# Substitutions in an antibody Fv designed against a *Curtobacterium* mRNA interferase

Target, the mRNA interferase of *Curtobacterium* sp. Leaf261: MVIRRGDVHWARLTQTDGLVKRRPVLVVQADRFNRSRIGSVLVVPLTSNTAAGEYPGNVFVPSSVSGLARDSVVTTPEVRSLQRHEVDERIAELPLSLVRDVDRGLRLVLGL

Starting Fv: VH: EVQLLESGGGLVQPGGSLRLSCAASGFPFEFYRMNWVRQAPGKGLEWVSSIDYDGRETYYADSVKGRFTISRDNSKNTLYLQMNSLRAEDTAVYYCAGQYSNGRLGVWGQGTTVTVSS VL: DIQMTQSPSSLSASVGDRVTITCRSSQRIEGEVNWYQQKPGKAPKLLIFVTTVLASGVPSRFRGSGSETDFTLTISGLQPEDSATYYCQQGYSDVLTFGGGTKVEIK

In silico complex, binder last:
Amino acid sequence: MVIRRGDVHWARLTQTDGLVKRRPVLVVQADRFNRSRIGSVLVVPLTSNTAAGEYPGNVFVPSSVSGLARDSVVTTPEVRSLQRHEVDERIAELPLSLVRDVDRGLRLVLGL
Amino acid sequence: EVQLLESGGGLVQPGGSLRLSCAASGFPFEFYRMNWVRQAPGKGLEWVSSIDYDGRETYYADSVKGRFTISRDNSKNTLYLQMNSLRAEDTAVYYCAGQYSNGRLGVWGQGTTVTVSS
Amino acid sequence: DIQMTQSPSSLSASVGDRVTITCRSSQRIEGEVNWYQQKPGKAPKLLIFVTTVLASGVPSRFRGSGSETDFTLTISGLQPEDSATYYCQQGYSDVLTFGGGTKVEIK
Repeated sequence: MVIRRGDVHWARLTQTDGLVKRRPVLVVQADRFNRSRIGSVLVVPLTSNTAAGEYPGNVFVPSSVSGLARDSVVTTPEVRSLQRHEVDERIAELPLSLVRDVDRGLRLVLGL
Repeated sequence: EVQLLESGGGLVQPGGSLRLSCAASGFPFEFYRMNWVRQAPGKGLEWVSSIDYDGRETYYADSVKGRFTISRDNSKNTLYLQMNSLRAEDTAVYYCAGQYSNGRLGVWGQGTTVTVSS
Repeated sequence: DIQMTQSPSSLSASVGDRVTITCRSSQRIEGEVNWYQQKPGKAPKLLIFVTTVLASGVPSRFRGSGSETDFTLTISGLQPEDSATYYCQQGYSDVLTFGGGTKVEIK
């Protein structure tokens, strides 16, 4: 499976209650690392709580471009490290305009 | 309460200069991309310029490139527009506006009026 | 720059009517069209974003639609308070652009 920055994938995420749920995530790891032998992938989850789209750094993603059933929000503060085997099938490739919005949000939330 | 308050408008001769300010309060100004949008009398909205939250990236409409400079001071929660080499067609109400994702302008000031006339 | 061509420039309609405003972009913009309402003497107010999503507090009689380069704002059941000028705006580029505006008057 090819993992590319800017792609939306299903992934197996451990929730705060310890349960593992299948959730959509955006790959934010640079492709140089994605093509390497590194075993981990940096991702940001998408939430269907669209009110989160007004929080600083978050990015509203219409269902028409995410391939998901509902509108969603990339929650840039929730950067997660997953093992490659926890990243499942690709759903969609985000438009470059939205990837730029995510880049700005990551810069903000990470203090870069 | 969220407020954006523009100031510094006035009457100026062609070729003159003016500096606009936009003071933000009740709004976490330092986290948002900021914009200037103008509206000439009886005309539509025209985007003028934007600046990223940390000032690193700036963008300008072709009509103002080389003449206008956008800047911000996050320690004072203030956005600026330095306008040089003013022309009659720069006559407008100037709004500052806060930008969310998707390029949407969700927070607006009340505007300040610039008149360029001999 | 991405040009946004808005039509009509003005319209006159009665309370209860359905009105439609169109906006065409000079290139594909991935549905990143935002709509604003402006009443005389006031700043614009965000009405709809990303083609279809109502901003907070906006009545459901407002609807957005469209794809690729063709976008519409529809008001179903026009009310007196909807008398305003409406603008489309593309948010796709870092250089934002607005349509020319549509003035909606109540007969």

The site comprised a stretch of loops and short helical and strand segments around target Pro56, Phe60 and Pro62, together with a C-terminal helix bearing Ser97, Asp101, Arg104 and Leu108. Binder residues are marked VH or VL, and numbering is sequential along each chain. All structures and binding changes were computational predictions, not experimental observations. Each variant was built on the current lead, initially the starting Fv, and only variants that improved on it were carried forward.

## 1. VH Phe31Arg and VL Phe49Ile

With VH Phe31Arg and VL Phe49Ile set against the current lead, predicted binding favored the lead. VH Arg31 still lay against target Pro56 and Leu108, but VL Ile49 only grazed target Glu54 and Phe60, whereas the original ring had packed against Phe60. Lost aromatic packing or a charge beside nonpolar residues may have been responsible.

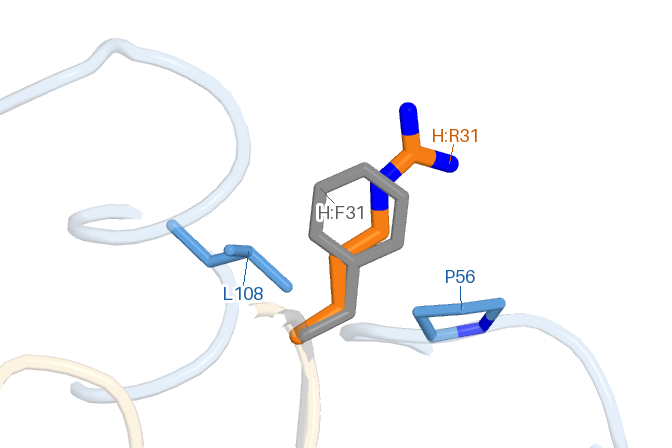
VH Phe31Arg beside target Pro56 and Leu108, with the old side chain gray, the new one orange and target residues blue. Here and below, any dashes link polar atoms that lie close in one sampled model; only those that persist from model to model count as bonds in the text.

## 2. VH Arg56Val and VL Ser93Trp

Following VH Arg56Val and VL Ser93Trp, the Fv was predicted to bind far more weakly. Valine removed a positive charge near target Arg107 but gave up a hydrogen bond to the target Leu112 backbone. VL Trp93 rested against target Arg100, which serine had scarcely reached, while VH Ser101 lost its bond to the target Phe60 backbone. The missing bonds may have contributed, but neither substitution was tested alone.

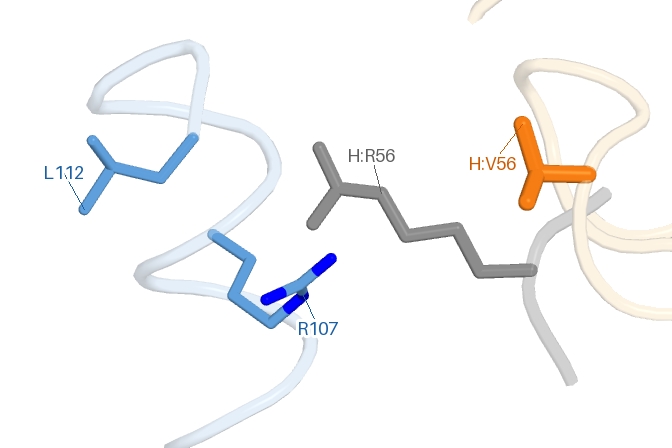
VH Arg56Val with target Arg107 and Leu112.

## 3. VL Val50Ile

After VL Val50Ile, the modelled Fv held the target more loosely than the current lead did. Isoleucine kept valine's contact with target Pro62 and added one with Phe60, so the contacts did not explain the decline. The extra carbon may have crowded a position that was already filled.

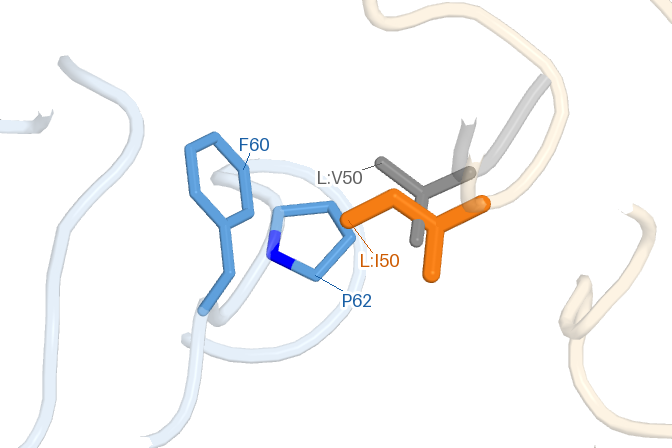
VL Val50Ile with target Phe60 and Pro62.

## 4. VH Tyr53Glu

The Fv was altered by VH Tyr53Glu, and its predicted grip loosened greatly. Tyrosine had packed against target Arg107 and Leu108 and hydrogen-bonded to the Leu108 backbone. Glutamate retained only the Leu108 packing, and new bonds from VL Glu30 to target Ser97 did not compensate. A carboxylate is costly to withdraw from water and probably suited this nonpolar neighbor less well than a ring.

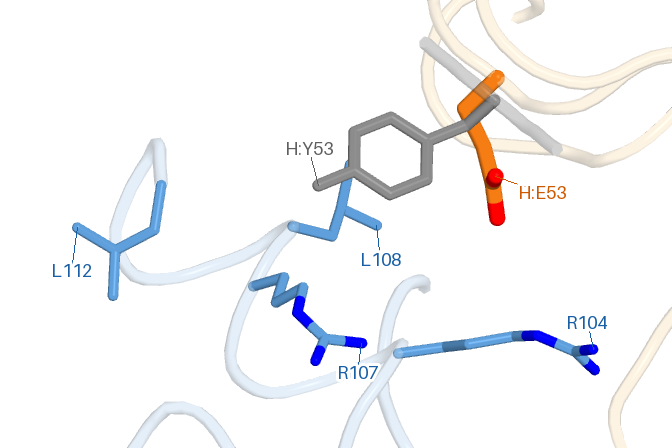
VH Tyr53Glu with target Arg104, Arg107, Leu108 and Leu112.

## 5. VH Tyr53His, VH Arg56Val and VH Ser101Arg

In the variant carrying VH Tyr53His, Arg56Val and Ser101Arg, computed affinity decreased sharply relative to the current lead. The original residues had bonded to the target backbone at Leu108, Leu112 and Phe60, respectively. The variant could not be placed reliably on the target, leaving its contacts unknown. Arginine may have been too large for the space that serine occupied.

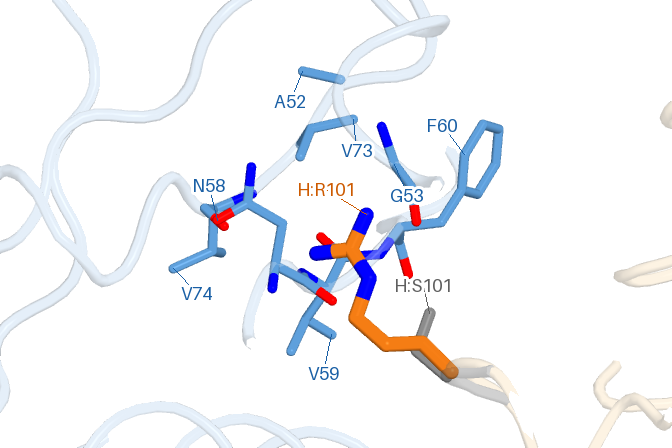
VH Ser101Arg laid onto the earlier design's pose, with target Gly53, Asn58, Val59 and Phe60.

## 6. VH Tyr53Phe, VH Ser101Tyr and VL Asp94Tyr

When VH Tyr53Phe, VH Ser101Tyr and VL Asp94Tyr were applied, predicted binding went down steeply. The bound arrangement was again too uncertain to interpret. Chemically, the changes removed the hydroxyl at VH 53, added bulk at VH 101 and eliminated the VL charge that had paired with target Arg104. Any of these could have contributed.

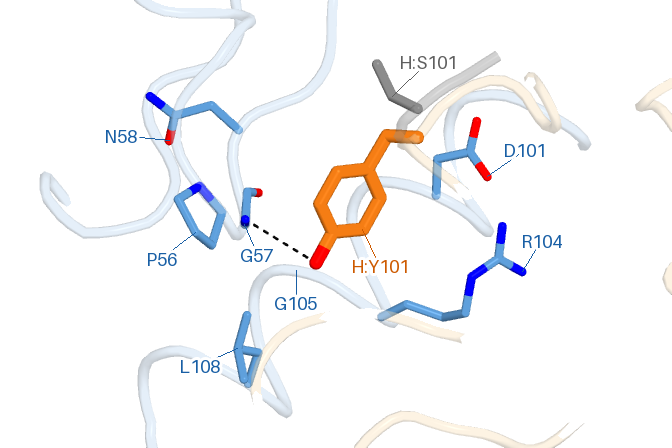
VH Ser101Tyr with target Pro56, Asn58, Asp101, Arg104 and Leu108.

## 7. VH Tyr53His, VH Ser101Asn and VL Gly31Val

With VH Tyr53His, VH Ser101Asn and VL Gly31Val set against the current lead, the predicted advantage went to the variant. VH Asn101 stayed against target Val59 and bonded to the backbone of Asn58 instead of Phe60. VL Val31 reached target Leu98, where glycine had made no lasting contact. VH His53 kept only the packing against target Leu108, as glutamate had, but with a largely neutral ring.

Elsewhere, VH Arg104 met target Phe60 and VL Glu30 bonded to target Ser97. The compact amide and added nonpolar contact plausibly helped, although their effects were not separated. All three substitutions were carried forward.

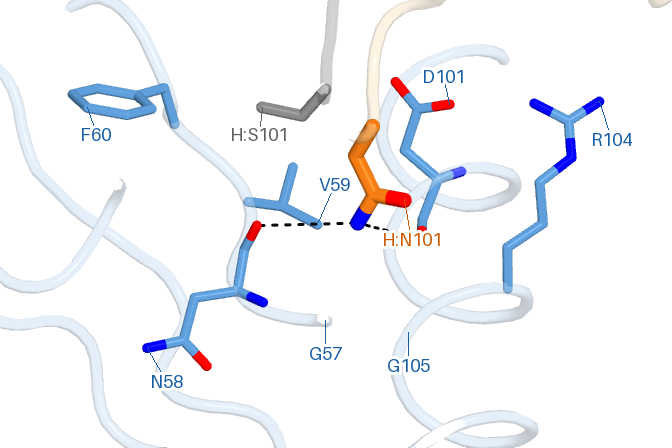
VH Ser101Asn with target Gly57, Asn58, Val59 and Phe60.

## 8. VH Tyr32Asn and VL Val50Phe

Following VH Tyr32Asn and VL Val50Phe, the Fv was expected to bind much more weakly. VH Asn32 lost tyrosine's contact with target Pro56, which VH Pro28 took up. VL Phe50 extended beyond target Pro62 to Phe60 and Leu98, while VH Arg104 lost its contacts with target Gly53 and Phe60. As with isoleucine, crowding at VL 50 was a possible cause.

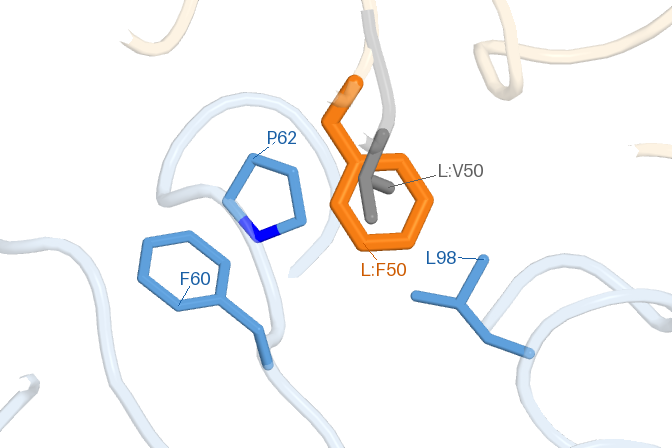
VL Val50Phe with target Phe60, Pro62 and Leu98.

## 9. VH Phe31Trp, VH Arg33Asn and VL Thr52Val

After VH Phe31Trp, VH Arg33Asn and VL Thr52Val, the predicted hold was looser than that of the current lead. VH Trp31 touched target Pro56 but no longer Leu108. VH Asn33 removed a like charge near target Arg104 without making a contact, and VL Val52 firmed up a marginal contact with target Pro62. The lost leucine packing may have outweighed these apparent benefits.

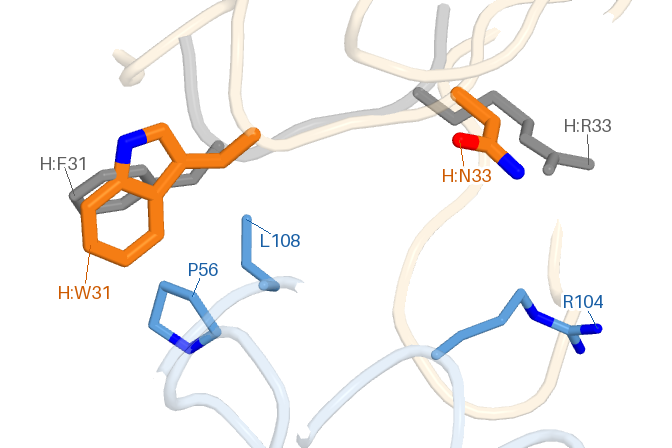
VH Phe31Trp and VH Arg33Asn with target Pro56, Arg104 and Leu108.

## 10. VH Phe31Ser, VH Asn102Leu and VL Asp94Glu

Altering the Fv by VH Phe31Ser, VH Asn102Leu and VL Asp94Glu greatly loosened its modelled grip. VH Ser31 still touched target Pro56 and Leu108, and VL Glu94 formed salt bridges with target Arg100 as well as Arg104. VH Leu102 traded a side-chain hydrogen bond to target Asp101 for packing against Leu98. Neighboring VH Asn101 and VH Arg104 also lost bonds to the target backbone, suggesting that CDR-H3 had been unsettled.

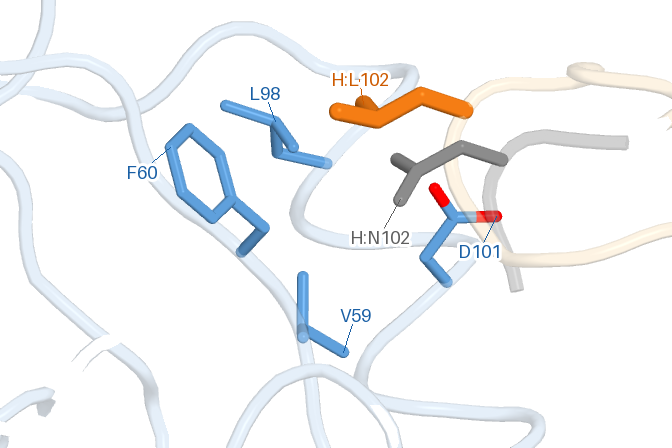
VH Asn102Leu with target Val59, Phe60, Leu98 and Asp101.

## 11. VH Tyr32His and VL Glu32Lys

In the variant carrying VH Tyr32His and VL Glu32Lys, predicted affinity increased relative to the current lead. VL Glu32 had placed a negative charge near target Asp101. Lysine formed a salt bridge there and stayed against target Ser97, although the hydrogen bond to that serine was lost. VH His32 gave up the contact with target Pro56, while VH Arg104 paired with target Glu54 and VH Asn101 bonded to the target Gly53 backbone.

Turning repulsion into attraction was the likeliest explanation, but it was not tested alone. Both substitutions entered the lead.

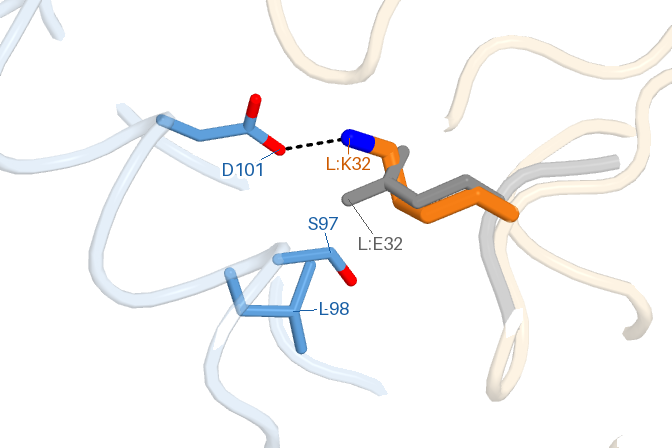
VL Glu32Lys with target Ser97, Leu98 and Asp101.

## 12. VH Arg56Asn and VH Arg104Trp

When VH Arg56Asn and VH Arg104Trp were applied, computed binding stayed roughly flat. The bond to the target Leu112 backbone and the salt bridge with target Glu54 disappeared. Tryptophan lay against target Phe60, and VH Asn101 found different backbone partners. Gains may have balanced losses, and neither arginine appeared indispensable. The lead was unchanged.

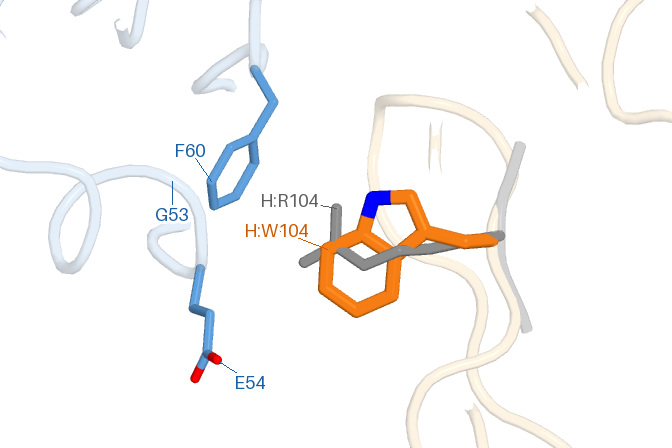
VH Arg104Trp with target Gly53, Glu54 and Phe60.

## 13. VL Val53Leu

Between VL Val53Leu and the current lead, predicted binding favored the variant. Valine had touched only target Phe60, whereas leucine also reached Pro62 and Asp71. VH Asn101 gained a bond to the target Gly57 backbone. The longer aliphatic chain probably covered the nonpolar patch more fully, and this substitution was retained.

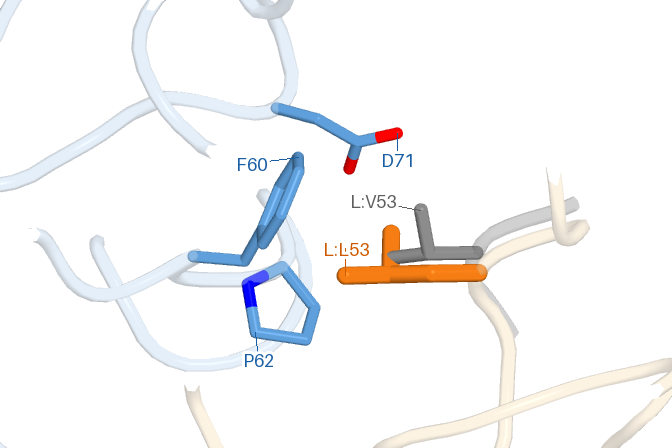
VL Val53Leu with target Phe60, Pro62 and Asp71.

## 14. VH Phe31Tyr, VL Glu30Tyr and VL Thr52Arg

Following VH Phe31Tyr, VL Glu30Tyr and VL Thr52Arg, the Fv was predicted to bind far more weakly. VH Tyr31 preserved the existing packing. VL Tyr30 stayed against target Pro95 but lost glutamate's hydrogen bonds to Leu96 and Ser97. VL Arg52 bonded to target Ser63 and paired with Asp71, while VL Leu53 lost contact with target Pro62. A carboxylate suits the exposed backbone amides at the start of a helix, so its removal from VL 30 may have been costly.

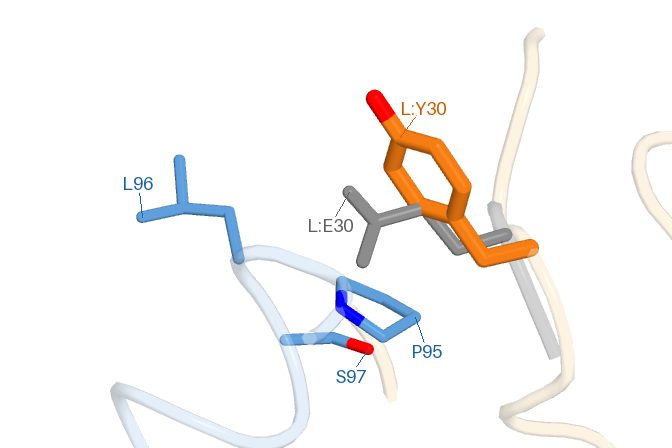
VL Glu30Tyr with target Pro95, Leu96 and Ser97.

## 15. VL Leu53Phe

After VL Leu53Phe, the modelled Fv held on about as tightly as the current lead. The ring kept the contacts with target Phe60, Pro62 and Asp71 and added Val61. Leucine apparently covered the useful surface already, and it remained in the lead.

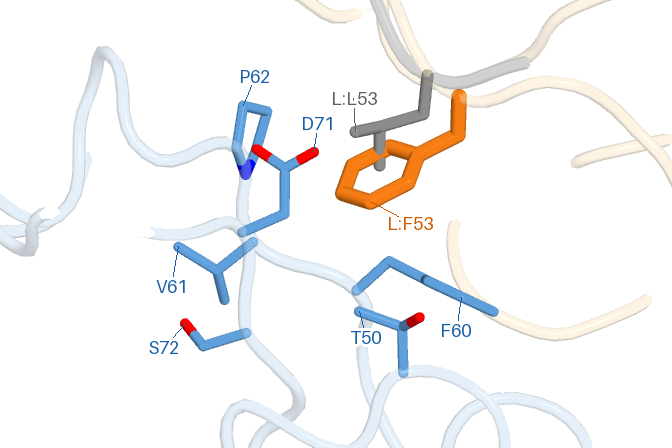
VL Leu53Phe with target Phe60, Val61, Pro62 and Asp71.

## 16. VH His53Tyr, VH Arg56Met and VL Phe49Asn

The Fv was altered by VH His53Tyr, VH Arg56Met and VL Phe49Asn, which loosened its predicted grip. The restored tyrosine touched target Leu108 without recovering its original hydrogen bond, and methionine lost the bond to target Leu112. VL Asn49 still met target Phe60, but with a small polar group, and the CDR-H3 contacts rearranged. Poorer coverage of that ring was one possible cause.

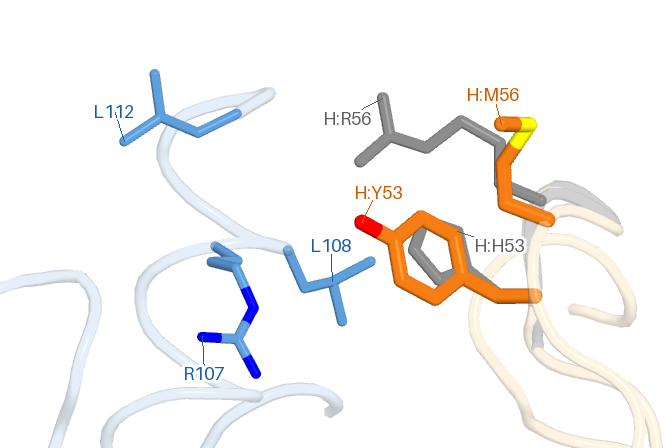
VH His53Tyr and VH Arg56Met with target Arg107, Leu108 and Leu112.

## Final design and target preferences

Variant 13 was the best design, with far better predicted binding than the starting Fv. It carried VH Tyr32His, Tyr53His and Ser101Asn, together with VL Gly31Val, Glu32Lys and Val53Leu.

Final Fv: VH: EVQLLESGGGLVQPGGSLRLSCAASGFPFEFHRMNWVRQAPGKGLEWVSSIDHDGRETYYADSVKGRFTISRDNSKNTLYLQMNSLRAEDTAVYYCAGQYNNGRLGVWGQGTTVTVSS VL: DIQMTQSPSSLSASVGDRVTITCRSSQRIEVKVNWYQQKPGKAPKLLIFVTTLLASGVPSRFRGSGSETDFTLTISGLQPEDSATYYCQQGYSDVLTFGGGTKVEIK

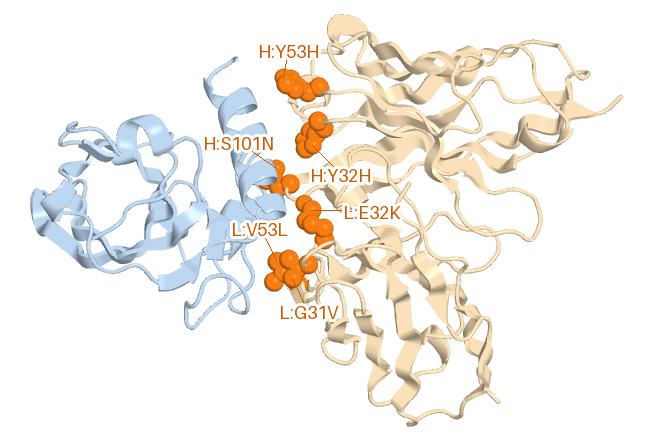
The final complex, with the target pale blue, the binder pale orange and side chains that differ from the start as orange spheres.

The predictions favored closely fitted nonpolar side chains over target Phe60 and Pro62: valine at VL 50, leucine or phenylalanine at VL 53, and an aromatic ring at VL 49. Beside target Leu108, they favored phenylalanine at VH 31 and a neutral ring such as histidine at VH 53.

The preferred polar contacts came from asparagines at VH 101 and 102, which bonded to the target backbone, and from VL Glu30 at the start of the target helix. Complementary charges completed the interface, with VL Lys32 facing target Asp101 and VL Asp94 facing target Arg104.

Single substitutions argued against enlarging VL 50 or placing an acid at VH 53. Combined substitutions argued less directly against bulk at VH 101 and against replacing the hydrogen-bonding side chains at VH 102 or VL 30. Additional contacts alone did not reliably improve predicted binding.